# Side-chain requirements of a minibinder against a PAS fold-4 domain

A tryptophan on a β-strand marked the site studied here, on a PAS fold-4 domain-containing protein from Acidithiobacillus. It belonged to a largely hydrophobic surface formed by strands and an adjoining helix.

Target sequence: MWKYIFTKHTQQQFPLGEQLYALLEVFPDAFFFKDGAGRWQIINEPAKRLFHLEGIPWKGKTDMELAEVHPDFREIHEACIADDEKAWQAKQLIVVEEKMVREDGHQATYETRKLPLFNGNGEALRQIEWVGFTMQRSSCVPNRS

Starting minibinder, 79 residues: DLRAYFDENDNLVIKFNPDEKGESGEEKTITLDLKDPKVANASDEEIEKIIKEKVPEISREQRRFLIFLVKIIVPLFAQ

Modelled complex:
């Protein structure tokens, strides 16, 4: 029952729903909310830019399904699958380093926080992920060569 | 050393060790009743007061992080 209330257009809302929208609209880092099966439910604009999702039907897909419909990002999605599994197995907040290609084509390493959430029976319910307080590194610094 | 879950009564339970090492410190628990309108409609300042009352010994940085987590988690599972 409770796992369906959140997804309904019949939202009982609000102000809590409004607080989440407001938070996500001003949140500078990429944010991802996935269900217990790894399906993408809520993301923000930075996340859409990070994964270049214009024209990609992302909602409700797993990272595996996204790798199929967005093959340019296959390797990134495959890495996310492995890192999400680390979070599920750890059953606690983890921090992982994830390599991404930015919109400008430069590779960067990000710290991504992943928080798995469980119900009272210990079943996987949601995973909240965000690219943490941004520590951006550019691999295009000339003096590194 | 931080984990969160919902119990059978729709409480959000957050368990963590405030010691950075996480090995020698006592685990702390915050339980928030999501059906309580004082929690569901809480401002940042009200959430801060709740956290200060329940675990006054944690740092400001840890408290700010817990407020952030509550602000993300509660709207996703409430109402």
């Amino acid at each position: 029952m409770w796992k369906y209330i959140f997804t309904k257009h019949t939202q009982q809302q609000f102000p809590l729903g409004e607080q989440l929208y407001a938070l996500l609209e001003v949140f500078p880092d990429a944010f991802f909310f996935k269900d217990g099966a790894g399906r993408w439910q809520i993301i923000n604009e930075p996340a859409k830019r990070l994964f270049h999702l214009e024209g990609i039907p992302w909602k409700g897909k797993t990272d595996m399904e996204l790798a199929e419909v967005h093959p340019d990002f296959r390797e990134i999605h495959e890495a996310c699958i492995a890192d999400d599994e680390k979070a599920w197995q750890a059953k606690q907040l983890i921090v992982v380093e994830e390599k991404m290609v930015r919109e400008d084509g430069h590779q960067a390493t990000y710290e991504t926080r992943k928080l798995p959430l469980f119900n009272g029976n210990g079943e996987a319910l949601r995973q909240i992920e965000w690219v943490g307080f941004t520590m951006q590194r550019s691999s295009c610094v000339p003096n590194r060569s | 050393d931080l984990r969160a879950y919902f119990d059978e009564n729709d409480n959000l339970v957050i368990k963590f060790n405030p010691d950075e090492k996480g090995e020698s410190g006592e685990e702390k628990t915050i339980t928030l009743d999501l059906k309580d309108p004082k929690v569901a409609n809480a401002s940042d300042e009200e959430i801060e007061k709740i956290i200060k009352e329940k675990v006054p010994e944690i740092s400001r940085e840890q408290r700010r992080f817990l407020i952030f987590l509550v602000k993300i988690i509660v709207p996703l599972f409430a109402q």

All structures were computed, and the effect of each substitution was inferred from them rather than measured. Below, binder residues are given by position, and names such as W130 always belong to the target.

In the starting design, the binder's first strand made backbone hydrogen bonds with L93, F118 and G120, while its third helix lay across W130, F27, F31, F33 and L20. Each variant was built on the best design so far, called the baseline, and compared with it.

## The first strand and the third helix

The first variant changed A to F at position 4 in the strand, L to D at position 76 in the helix and Q to Y at terminal position 79. The alanine had grazed P116, L117 and F118, the leucine had rested on L20 and F33, and the glutamine on Q13. Swapping these in was predicted to leave a far weaker binder of the target. No reliable pose emerged, so the cause was uncertain, although placing a carboxylate among hydrophobic side chains is usually costly.

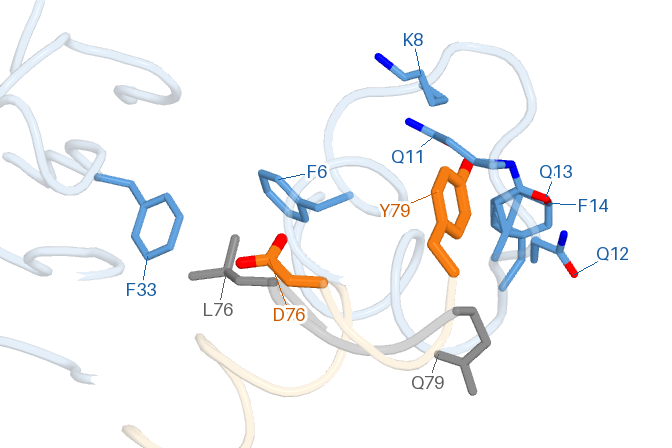
L to D at position 76 and Q to Y at position 79, overlaid on the earlier pose near F33 and Q13, with old side chains gray, new ones orange and target residues blue. Each close-up shows one of several predicted models, with close polar atoms joined by dashes; the discussion ignores those that don't recur across predictions.

The next changed E to K at loop position 8, which had brushed G120, F to L at position 65, which had covered L93 and W130, and P to F at position 75, which had met L16. These substitutions left a stronger predicted binder, which became the baseline. The lysine lay against G120 and hydrogen-bonded to N121, the leucine met W130 and M135, and the phenylalanine reached L20 and L23. Positions 4 and 69 also gained L115 and W130, respectively. Replacing a helical proline with a hydrophobic ring plausibly helped, but its share could not be isolated.

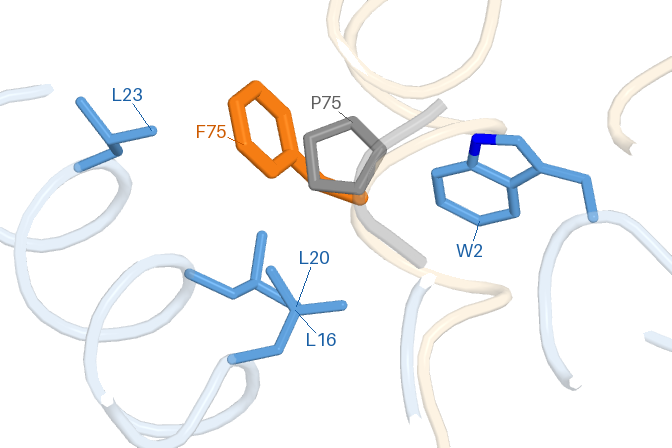
P to F at position 75, with L16, L20 and L23.

Within the first strand, A to V at position 4, Y to M at position 5 and F to A at position 6 replaced side chains lying, respectively, on L115, on F118, and on N119 and L125. Modelled binding was far worse than that of the baseline. The binder shifted, and although the valine added L117, the methionine only skimmed F118 and the alanine kept just its backbone bond to F118. Losing two neighbouring rings probably left the strand poorly supported.

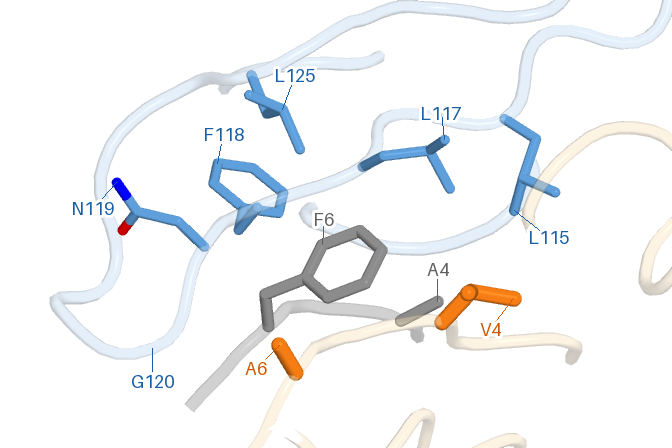
F to A at position 6 and A to V at position 4, with L115, L117, F118 and L125.

D to M at position 1 replaced a hydrogen-bond partner of Q92, while D to E at position 10 altered a second-strand residue with no lasting target contact. The pair made predicted binding stronger and was carried forward. The methionine only brushed Q92 and the glutamate stayed clear, so the contacts did not explain the gain.

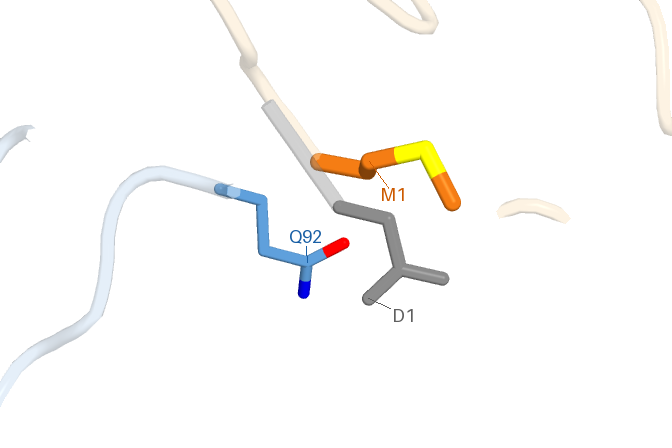
D to M at position 1, beside Q92.

L to M at position 2, which had lain against L93 and L115, came with E to P at position 61, outside the interface, and R to T at position 64, which had grazed M135. Swapping these in was expected to give a weaker binder. The methionine kept L93 but lost L115, and neither of the other new residues engaged the target. Looser strand packing or a proline in the third helix could have been responsible.

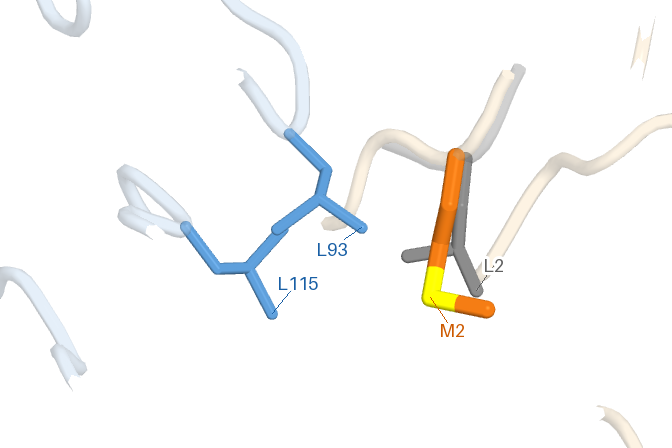
L to M at position 2, with L93 and L115.

## The face and flanks of the third helix

Another variant combined E to D at position 45 in the second helix, R to Y at position 64 and K to F at position 71. The glutamate had been free of the target, while the arginine had skimmed M135 and the lysine Q11. The result was a weaker predicted binder. Yet the aspartate formed a salt bridge with K3, the tyrosine met W2 and the phenylalanine met F6. These added contacts near the target's N-terminus offered no explanation for the decline.

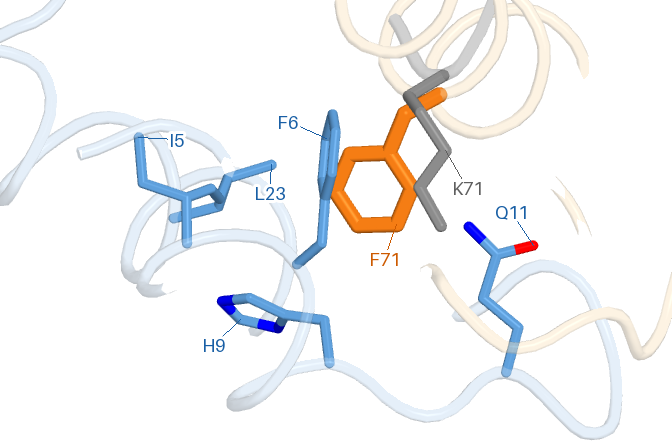
K to F at position 71, with F6 and Q11.

K to Y at position 8, loosely beside G120 and N121, was paired with L to I at position 69, which had bridged L115 and W130. Computed binding was on par with that of the baseline, which was retained. The tyrosine lay on G120 and the isoleucine lost W130, but in a shifted pose the helix end gained L20, L23 and F33, perhaps in compensation.

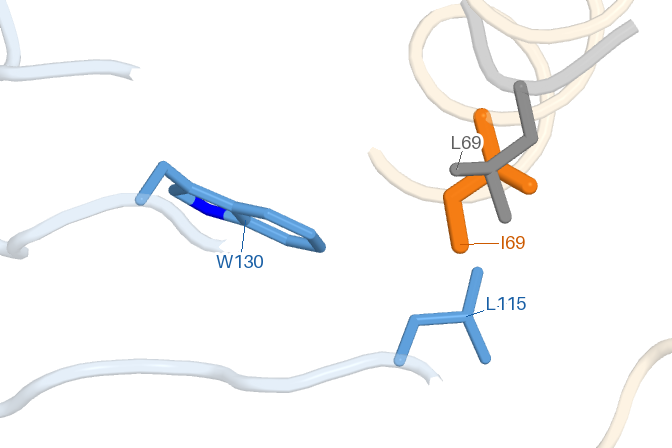
L to I at position 69, with L115 and W130.

A to L at loop position 42 and K to W at position 71 replaced two residues in faint contact with Q11. They made no appreciable difference to predicted binding. The binder moved, with the leucine clear of the target and the tryptophan on L23, where extra hydrophobic contact apparently brought little net benefit.

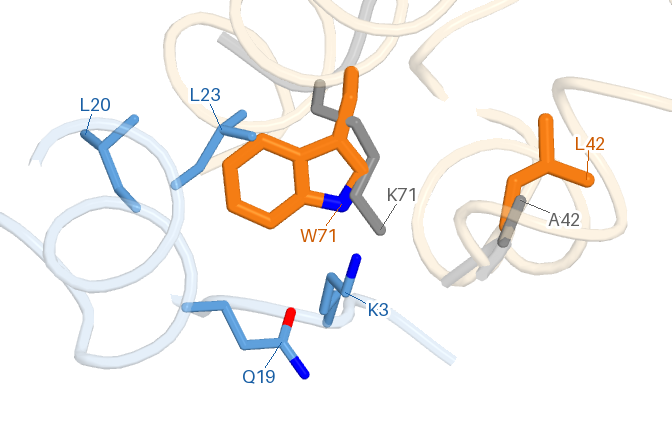
K to W at position 71 and A to L at position 42, with the old binder overlaid on the new pose near Q19, L20 and L23.

I to L at position 72, which had sat on L20 and F31, accompanied A to I at position 78, which had no stable partner. Swapping these in left a weaker binder in the prediction. The leucine traded L20 for F33 and I128, the isoleucine brushed L16, and position 4 lost L115 as the binder moved. Side-chain shape at position 72 may therefore have mattered in addition to hydrophobicity.

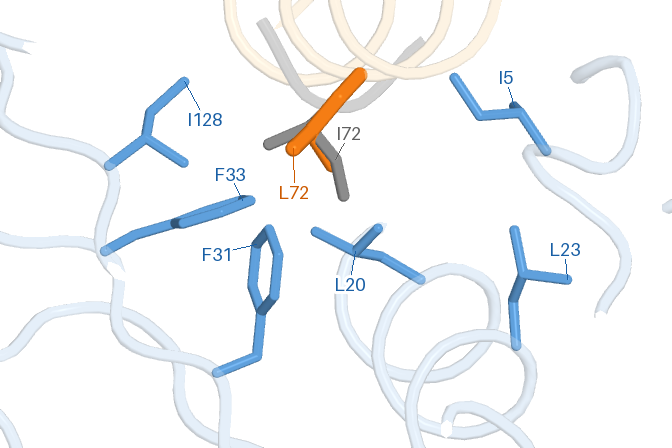
I to L at position 72, with L20, F31, F33 and I128.

The same isoleucine was replaced again, by I to R at position 72, alongside A to T at position 42, near Q11, and L to Y at position 65, on W130. These left a far weaker predicted binder. In the altered pose, the threonine was unengaged, the tyrosine exchanged W130 for W2, I5 and L93, and the arginine merely grazed F27. Position 75 also lost G17 and L20. A charge probably suited the hydrophobic centre poorly, though the tyrosine may have contributed.

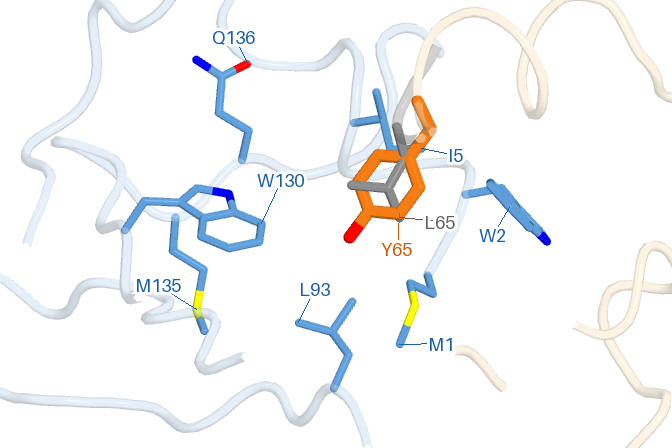
L to Y at position 65, with W2, I5, L93 and W130.

## The binder's loops and aromatic contacts

K to Q at position 8, lightly touching G120 and N121, was combined with E to Y at position 45, off the interface. Predicted binding was about level with that of the baseline, and neither was kept. The glutamine lay against G120 and hydrogen-bonded to its backbone, while the tyrosine found no partner. An exposed hydrogen bond may have gained little over bonds to water.

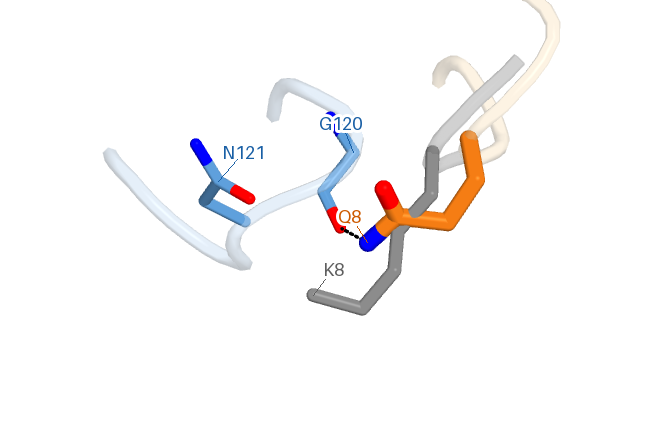
K to Q at position 8, with G120 and N121.

S to G at position 24, in a loop without target contact, came with F to L at position 68, whose ring had met F27 and F31. Together they made modelled binding far weaker. The glycine remained unengaged, the leucine settled on L23 and F31, and the displaced binder lost the contact between position 4 and L115. Reduced aromatic packing was a likely cause, although glycine could also have loosened the loop.

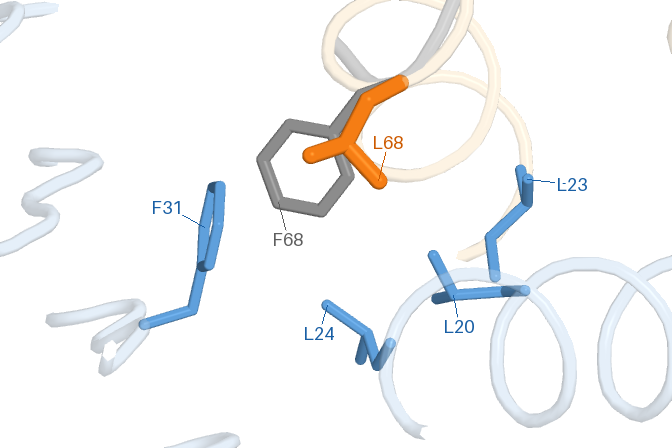
F to L at position 68, with the old binder overlaid on the new pose near L23 and F31.

Y to Q at position 5, on F118, and L to S at position 65, on W130, were joined by E to Y at the noncontacting position 45. Swapping them in was predicted to leave a weaker binder. The glutamine still lay on F118, but the serine lost W130. Since the tyrosine again touched nothing and had appeared in a neutral variant, the loss of hydrophobic surface at position 65 or 5 was the likelier cause.

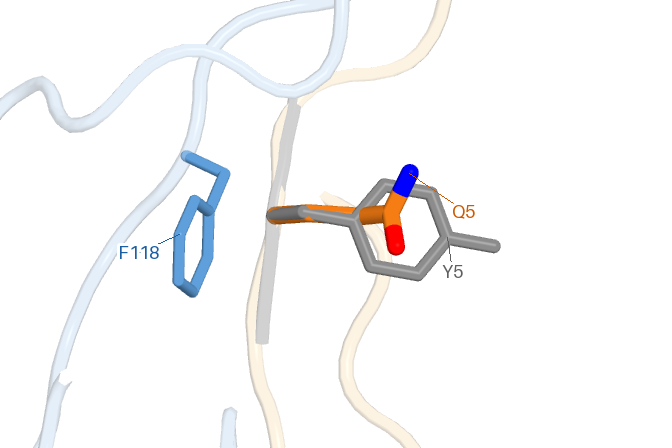
Y to Q at position 5, beside F118.

F to I at position 6, which had rested on L125, was tested with E to N at position 61, off the interface, and F to L at position 68, on F27 and F31. These left a far weaker computed binder. The isoleucine preserved the backbone bonds but exchanged L125 for L117, the leucine touched L23, F27 and F31, and position 4 again lost L115. Both variants with leucine at position 68 had thus fallen sharply, suggesting that reaching the same neighbours could not replace a ring, although neither isolated that substitution.

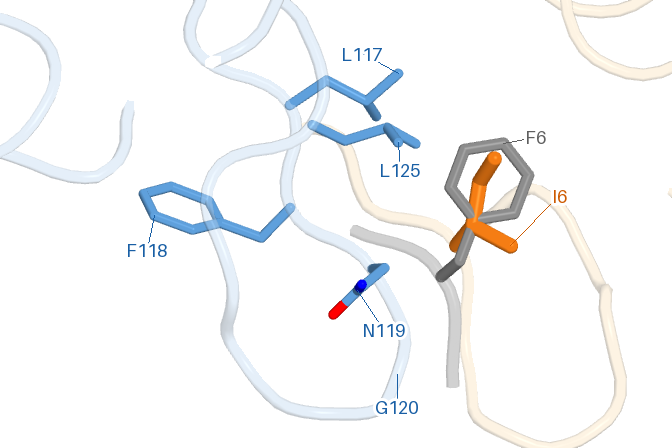
F to I at position 6, with L117, F118, G120 and L125.

K to A at position 8 and K to R at position 71 replaced lysines that had only skirted the target, the former at G120 and N121 and the latter at Q11. Expected binding roughly matched that of the baseline, which stayed in place. The alanine brushed G120, the arginine had no lasting contact, and the shifted helix gained L20, L23 and F33 while losing G17. Neither lysine appeared essential.

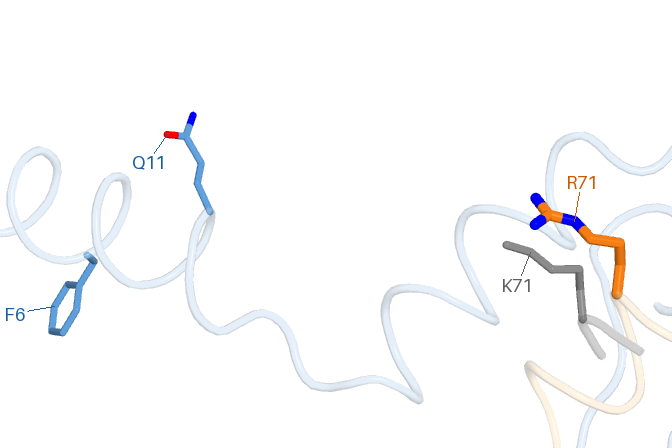
K to R at position 71, with F6 and Q11.

## The third helix between the target's sheet and helix

R to K at position 64, L to F at position 65 and L to A at position 76 altered residues that had, respectively, grazed M135, covered W130 and met F33. They made predicted binding weaker. The lysine was unengaged, the phenylalanine spanned L93 and W130, and the alanine kept F33 and made a backbone hydrogen bond to R126. The shifted binder gained contacts with I42, but positions 4, 5 and 69 lost L115, F118 and W130, respectively. Those losses probably outweighed the gains.

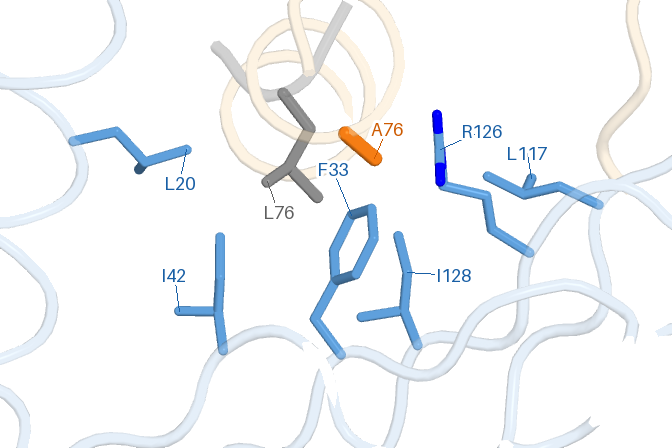
L to A at position 76, with F33, I42 and R126.

Y to F at position 5, on F118, was paired with L to H at position 69, on L115 and W130. Swapping these in gave a weaker modelled binder. The phenylalanine kept F118, whereas the histidine lost W130 and position 73 lost L117 as the pose changed. Isoleucine at position 69 had also lost W130, without a net penalty, so histidine's polarity or the missing hydroxyl at position 5 was a more plausible cause than that lost contact alone.

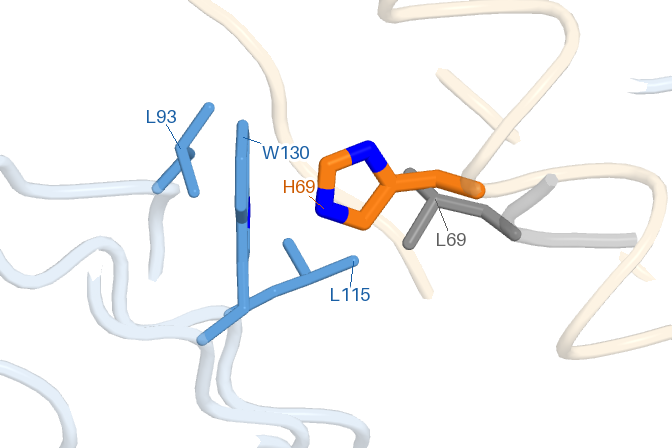
L to H at position 69, with L93, L115 and W130.

V to I at position 39 in the first helix and S to A at loop position 59, both off the interface, accompanied F to Y at position 75, which had lain on L16, G17 and L20. These left a stronger predicted binder, which became the baseline. In a shifted pose, the tyrosine rested against Q19, L20 and L23 and hydrogen-bonded to Q19, while position 8 closed onto G120. A ring with a polar tip seemed to suit this partly polar helix, though the other substitutions, still without contacts, could have acted indirectly.

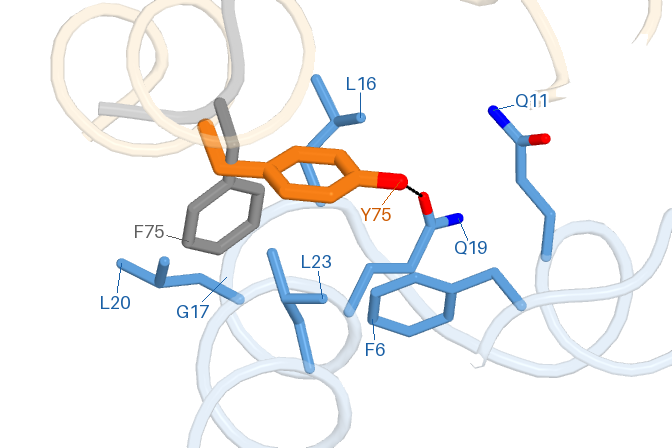
F to Y at position 75, with L16, Q19, L20 and L23.

R to Q at position 64 and K to H at position 71 replaced residues now clear of the target, and A to L at position 78 replaced one that brushed L16. Predicted binding was worse than that of the baseline. The histidine met L16, while the glutamine grazed W2 and the leucine G17. The binder moved, and positions 4, 75 and 77 lost L115, L23 and L125, respectively, so peripheral contacts may have come at the expense of central ones.

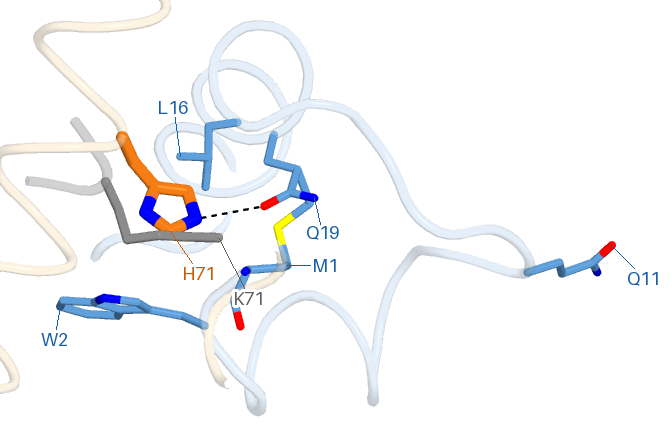
K to H at position 71, with Q11, L16 and Q19.

## The interface as a whole

The best design was the variant that introduced tyrosine at position 75, isoleucine at 39 and alanine at 59. It inherited methionine at position 1, lysine at 8, glutamate at 10 and leucine at 65, and was predicted to bind far better than the starting design, with a confidently modelled interface.

Final sequence: MLRAYFDKNENLVIKFNPDEKGESGEEKTITLDLKDPKIANASDEEIEKIIKEKVPEIAREQRRLLIFLVKIIVYLFAQ

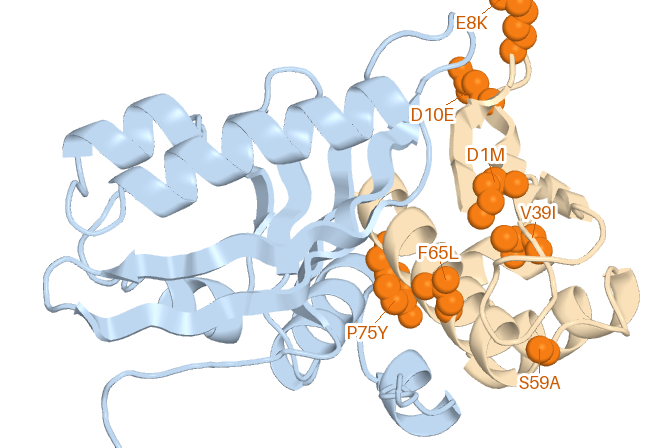
The whole final complex, with the target pale blue, the binder pale orange and side chains that differ from the start as orange spheres.

The predictions favored a strand hydrogen-bonded to the backbone of L93, F118 and G120, supported by leucine at position 2 and aromatic rings at positions 5 and 6. Alanine at position 4 lay on L115, a contact that several poorer variants lost. Along the third helix, they favored leucines at positions 65 and 69 against W130, phenylalanine at 68 against F27, and isoleucine at 72 against F31. Hydrophobic residues at positions 73, 76 and 77 covered F33, L117, L125 and I128, while tyrosine at 75 combined packing on L20 and L23 with a hydrogen bond to Q19. Position 8 tolerated varied side chains.

Because substitutions came in groups, these preferences remained inferences. Taken together, the predictions argued against charged or small polar residues on the helix's hydrophobic face, against removing the rings at positions 6 and 68, and against relying on extra peripheral contacts from positions 64, 71 and 78.